Scientist: The target is V/A-type H+-transporting ATPase subunit E from Desemzia.

Target sequence: MADLKLLTDRLMENERSKTQVLIKEAEKEAEEILRASDEALKDEKQKRQERIQTEQKAQYEQDKNALSNKRRNELLTVKQHALTDVFDSAKERMEQLDNTEFQQFLTAVLGQYQDKEVDLIFGEKTQPLVSPEFISELKETTKTTVHLKEETIAKTAGFIIRHNGIDYNYTFDALIDDIKEDVLPTVSQKLFQ

Starting minibinder: MDLFALALKLIQKAQKNGDSSPESVRKMFKRLIKRFRESDDDDDDDAVDFIVGLAAFRFLRSP

Predicted starting complex, target first:
Amino acid sequence: MADLKLLTDRLMENERSKTQVLIKEAEKEAEEILRASDEALKDEKQKRQERIQTEQKAQYEQDKNALSNKRRNELLTVKQHALTDVFDSAKERMEQLDNTEFQQFLTAVLGQYQDKEVDLIFGEKTQPLVSPEFISELKETTKTTVHLKEETIAKTAGFIIRHNGIDYNYTFDALIDDIKEDVLPTVSQKLFQ
Amino acid sequence: MDLFALALKLIQKAQKNGDSSPESVRKMFKRLIKRFRESDDDDDDDAVDFIVGLAAFRFLRSP
């Protein structure tokens, strides 16, 4: 009875000790799994926050650039309208030349045809500035044989000079349009700095 | 500034002296551009006067 009880007590204590060791090993393994999981979640959260910040920064720069481009295009449109108005005003200014200014311009143009024979065809808007005395003076001043045509160019200001069957266009709209590309950078720079 | 009147005055002076070469005309053209660029005025009326003045020179570049 005493020897059997002692042996039984030793076997039971040995099983409890083995069981306690297995429980402690399982608890240690569970704690390691939880610790590794927590670190992995923390690392993933940090990486996700960095991606979100990078994406938000990229989106902000994209939106900023898109807005800047839209504003630049709107400014270009306003500048283009202002430039169109200036060139249209230049055409109107040429149509409103006084007789002295117009006489000086026509005299300068015909000075290129000295000792030549030309036809002179006025625009309808410009013909009222012309008198017979002016034409006579013009012929003497420029030493040019000028044939004034009675026909006019409808709805046009300025004139055409016909020489040797070739029409040289001195209509005011054509003059302004012809120089537009040459002067546009200078005018734009001066007006919009 | 009345750049149209100046342009005509320069052309008439060159014609009176017999100096109507394309190179002389181009120098006068560059003088008008330079004078406009150096002007302190930058309103629309000065730009209009400049455009009209240079239009007067276009016939010297086209023939």

Colleague: Every structure and binding effect here is computed, not measured.

Scientist: The binder's Arg37 makes a backbone hydrogen bond to target Lys190. Could R37E give a tighter hold?

Colleague: Yes, the predicted hold is tighter, and this variant becomes the parent sequence. Glu37 keeps the same backbone bond, so the gain may come from replacing a positive charge with a negative one near the lysine.

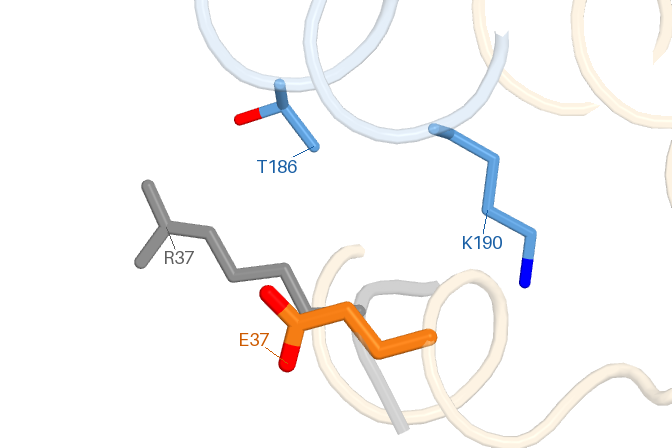
R37E beside target Thr186 and Lys190, with the old side chain gray, the new one orange and target residues blue. The close-ups each come from a single predicted structure, whose polar contacts are dashed; a bond that most other predictions lack is treated as absent in the text.

Scientist: Binder Phe36 rests against target Thr186 and Lys190, while Ser62 has no steady partner. What is the net effect of F36Y with S62K?

Colleague: A net gain in predicted binding, so both carry forward. Tyr36 keeps those contacts and adds target Val187, while Lys62 only grazes target Gln112. Better packing may explain it, but neither mutation can be credited alone.

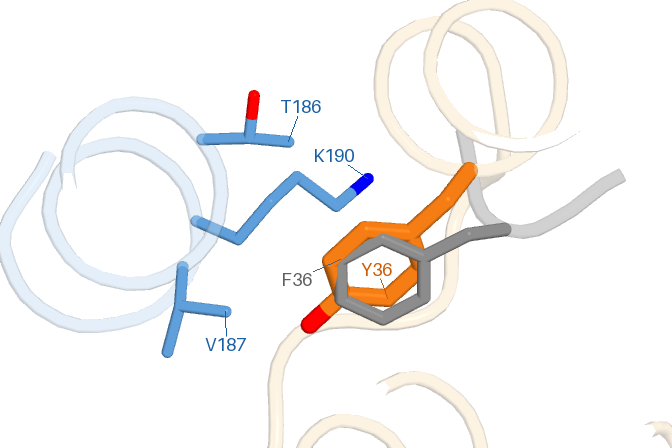
F36Y with target Thr186, Val187 and Lys190.

Scientist: The binder's terminal Pro63 makes no lasting contact. Is the effect of P63R on affinity positive, negative or null?

Colleague: Roughly null, as modelled, so the parent sequence stays. Arg63 lies against target Gln112 and hydrogen-bonds to its backbone, but repulsion from nearby target Lys116 may cancel the benefit.

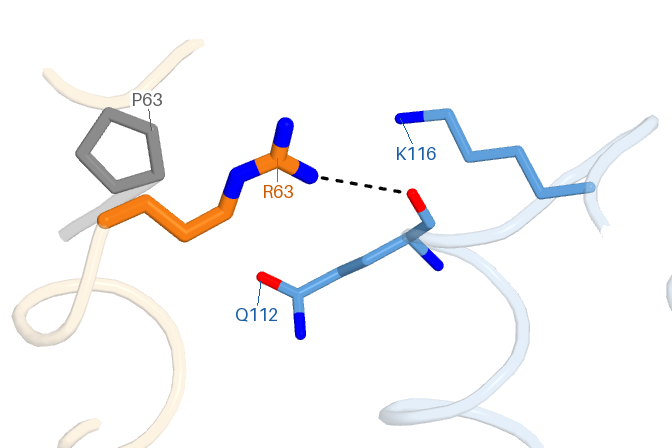
P63R with target Gln112 and Lys116.

Scientist: Ala5, in the binder's first helix, has no steady target contact. What is the verdict on A5V: tighter, looser or the same?

Colleague: About the same by prediction, and it isn't kept. Val5 doesn't engage the target either, so its extra bulk probably has little to offer.

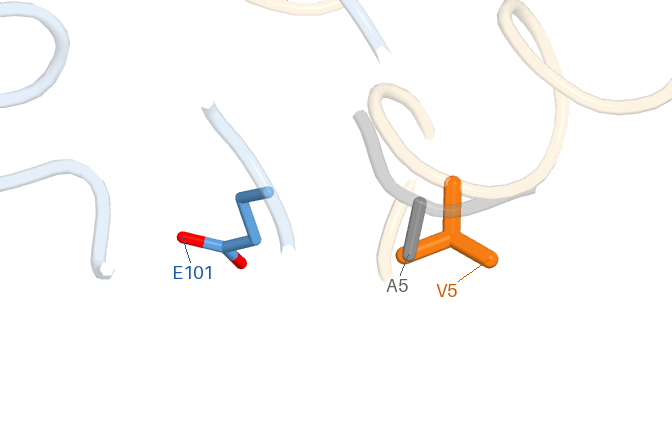
A5V with target Glu101.

Scientist: Binder Arg61 forms a salt bridge with target Asp182. How does the R61M variant bind compared with the parent sequence?

Colleague: It is predicted to bind about as well, and Arg61 stays. Met61 has no stable partner, while packing shifts elsewhere. A salt bridge from a terminal loop may be worth little, since water competes for both charges.

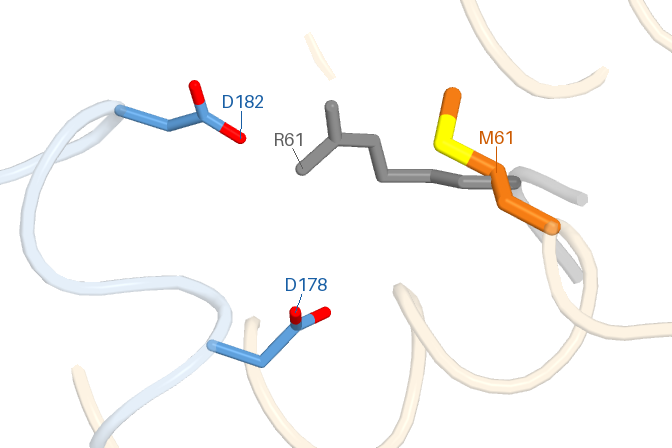
R61M with target Asp178 and Asp182.

Scientist: Binder Leu8 touches target Gln104 and Phe105, and binder Ser39 hydrogen-bonds to target Lys190 through both backbone and side chain. Could L8T with S39Y tighten the hold?

Colleague: No, the computed hold is far looser, and both are dropped. Thr8 no longer reaches Phe105, and Tyr39 keeps only the backbone bond. The lost hydrophobic contact, the lost hydrogen bond or both could be responsible.

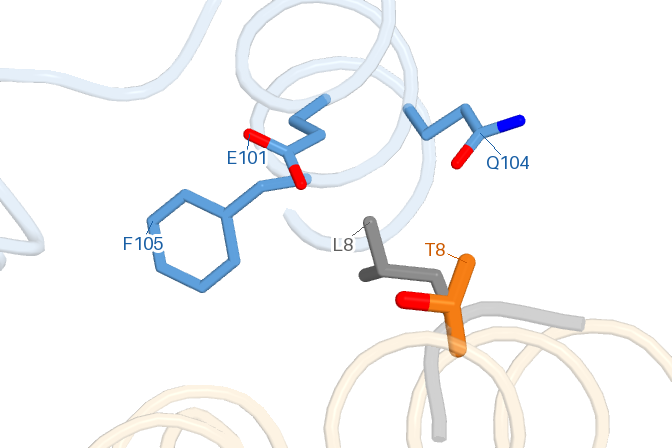
L8T with target Glu101, Gln104 and Phe105.

Scientist: Phe59, in the binder's third helix, contacts target Phe105, Ala108, Val109, Gln112 and Tyr170. What is the net effect of F59T?

Colleague: A predicted gain in binding, and it joins the parent sequence. Thr59 retains Phe105, Val109 and Tyr170, adds target Leu175 and makes a backbone hydrogen bond to Gln112. Binder Ala55 and Ala56 now reach Leu175 and Phe105, respectively, suggesting that the smaller side chain lets the helix settle better.

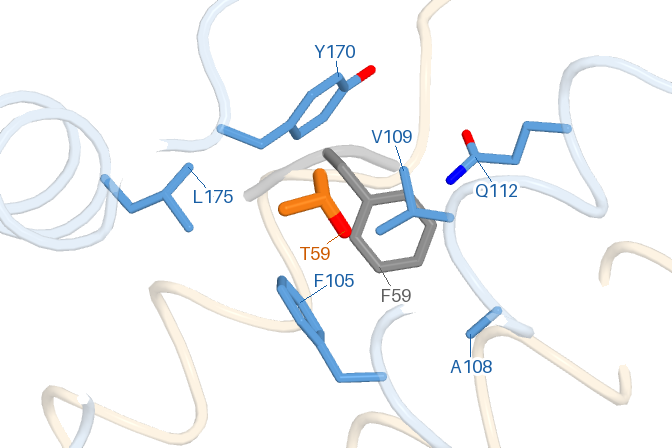
F59T with target Phe105, Ala108, Val109, Gln112, Tyr170 and Leu175.

Scientist: In the same helix, Val48 sits against target Ser89, Ala90 and Arg93. Is V48F positive, negative or null for affinity?

Colleague: Strongly negative in the prediction, so Val48 stays. Phe48 keeps Ser89 and Arg93 but trades Ala90 for target Val86. The ring is probably too large for the spot that valine fills.

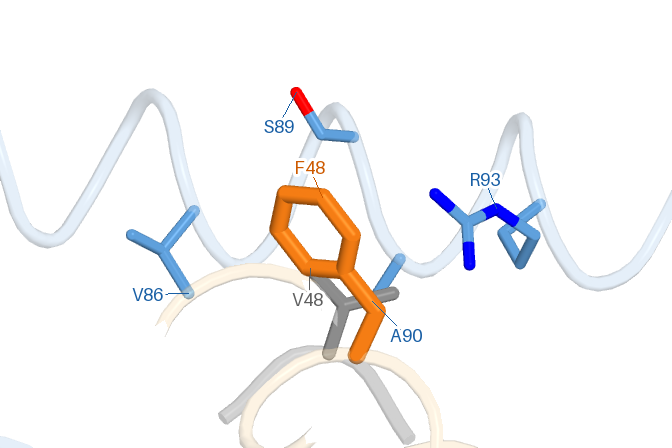
V48F with target Val86, Ser89, Ala90 and Arg93.

Scientist: Binder Ala56 touches target Phe105, as does Thr59, which also meets target Val109, Gln112, Tyr170 and Leu175. Is A56T with T59F tighter, looser or the same?

Colleague: Looser, as computed, and neither is kept. Thr56 still meets Phe105, but Phe59 touches only Tyr170. That fits the earlier preference for threonine at 59, though the added bulk at 56 may contribute too.

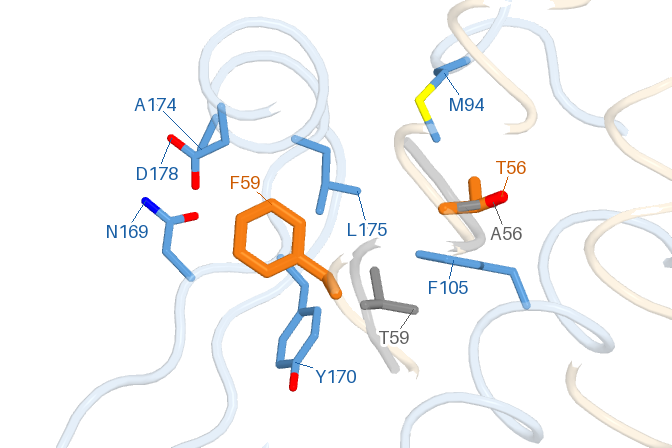
T59F and A56T with target Met94, Phe105, Asn169, Tyr170, Ala174, Leu175 and Asp178.

Scientist: Tyr36, in the binder's second helix, lies against target Thr186 and Lys190, with a backbone hydrogen bond to the lysine. How does the Y36K variant compare?

Colleague: It is predicted to bind far more weakly and is set aside. It has no reliable modelled placement, so its contacts are unknown. Losing the aromatic ring's packing is a plausible cause.

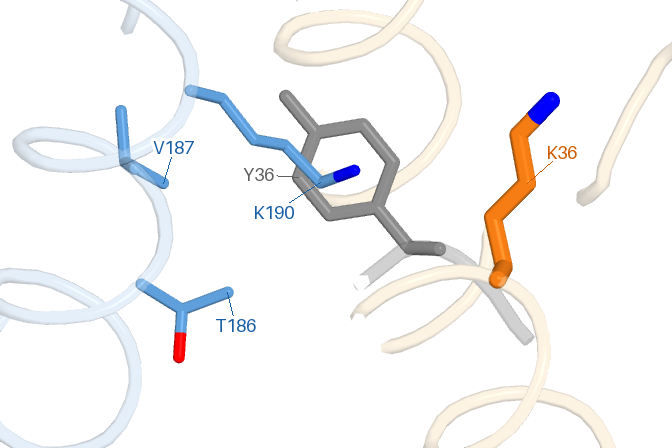
Y36K with target Thr186, Val187 and Lys190.

Scientist: Could Y36Q, replacing that same tyrosine beside target Thr186 and Lys190, give a tighter hold?

Colleague: No, the expected hold is far looser, so Tyr36 remains. The binding arrangement is again uncertain. Glutamine is neutral, which suggests that the missing ring, more than lysine's charge, explains both results.

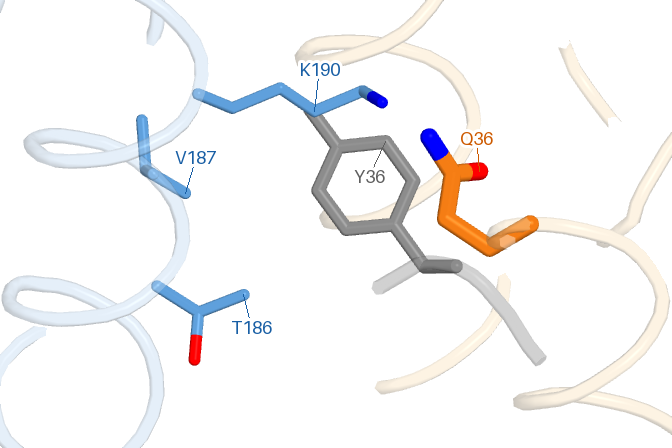
Y36Q with target Thr186, Val187 and Lys190.

Scientist: Binder Phe50 covers target Val183, Thr186 and Val187. Binder Arg58 touches target Ile179 and forms salt bridges with target Asp178 and Asp182. What is the net effect of F50S with R58K?

Colleague: A large net loss in predicted binding, and both are discarded. Ser50 has no steady contact, whereas Lys58 preserves arginine's partners and adds a hydrogen bond to the Asp178 backbone. Losing the hydrophobic ring seems the likelier cause, though the mutations aren't tested separately.

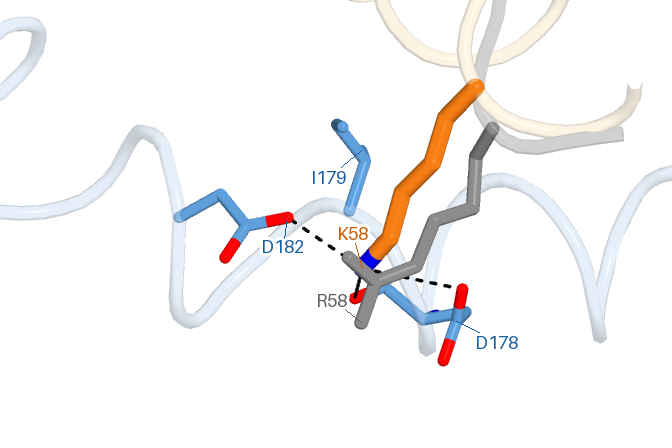
R58K with target Asp178, Ile179 and Asp182.

Scientist: Asp42, in a binder loop, only brushes target Lys190 and Leu191. Is D42N positive, negative or null?

Colleague: Positive for modelled affinity, so it enters the parent sequence. Asn42 touches those residues just as lightly, and the local contacts don't explain the gain. Removing a charge might ease repulsion within this aspartate-rich stretch of the binder.

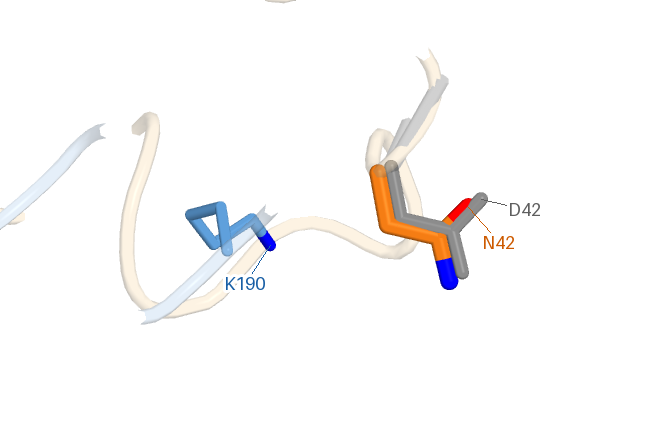
D42N with target Lys190.

Scientist: Val52, in the binder's third helix, nestles against target Ala90, Arg93 and Met94. What is the verdict on V52M?

Colleague: Predicted binding is about the same, and Val52 stays. Met52 keeps Arg93 and Met94 but loses Ala90. Its flexibility may let the longer side chain fit without improving anything.

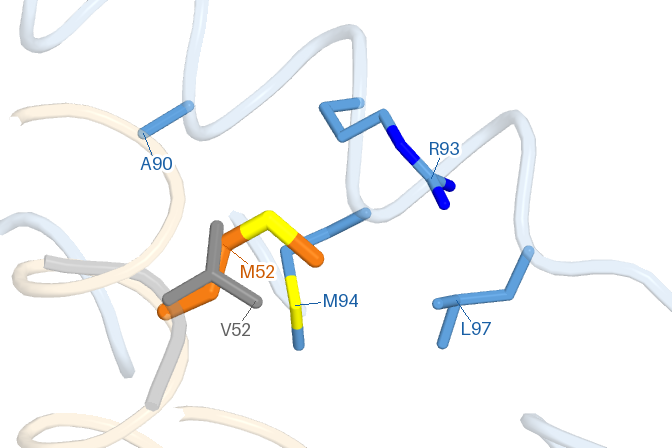
V52M with target Ala90, Arg93, Met94 and Leu97.

Scientist: Binder Leu54 contacts target Ile179 and Val183. How does the L54Q variant bind compared with the parent sequence?

Colleague: More weakly, by prediction, so Leu54 is retained. Gln54 keeps Val183 but loses Ile179. A polar amide probably suits this hydrophobic patch poorly.

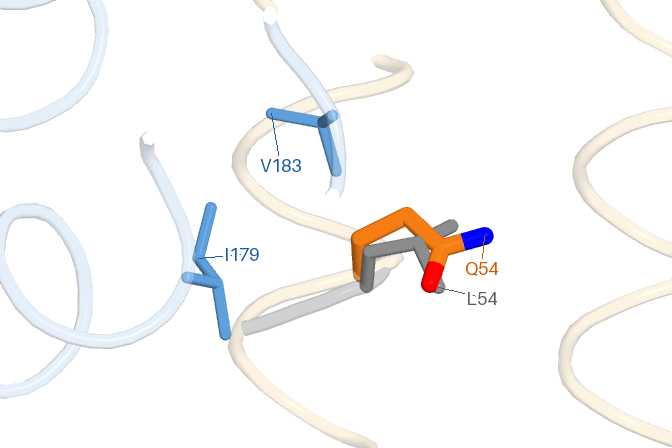
L54Q with target Ile179 and Val183.

Scientist: Which design is best overall?

Colleague: The one carrying R37E, F36Y, S62K, F59T and D42N. It is predicted to bind far better than the start, with a confidently modelled interface.

Final sequence: MDLFALALKLIQKAQKNGDSSPESVRKMFKRLIKRYEESDDNDDDDAVDFIVGLAAFRTLRKP

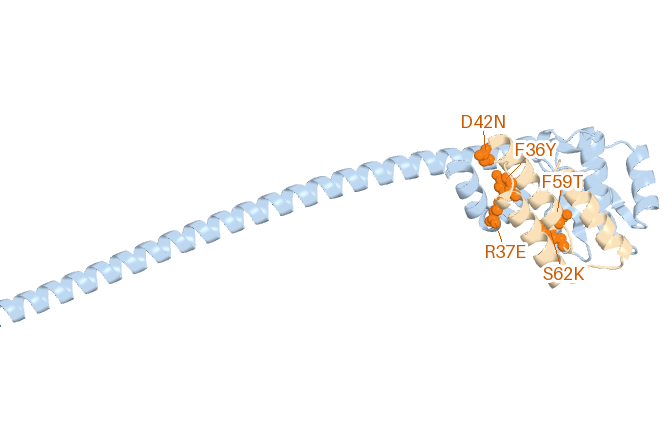
The final complex, with the target pale blue, the binder pale orange and side chains that differ from the start as orange spheres.

Scientist: What does this target want from a binder?

Colleague: The predictions favor a closely fitting, largely hydrophobic face on the binder's third helix. That means compact valine at 48 against target Ala90, leucine at 54 against target Ile179 and Val183, and probably phenylalanine at 50. Position 52 accepts valine or methionine, while 59 does better with threonine than phenylalanine. Binder Ile51 also lies in this interface, though it is never varied, and Arg58 pairs with target Asp178 and Asp182.

Around target Thr186 and Lys190, they favor an aromatic ring at binder position 36, glutamate over arginine at 37, and asparagine over aspartate at 42. They argue against a bulky ring at 48, lysine or glutamine at 36, and glutamine at 54. With less certainty, since those mutations come in pairs, they also discourage giving up the binder's Phe50, Leu8 or Ser39.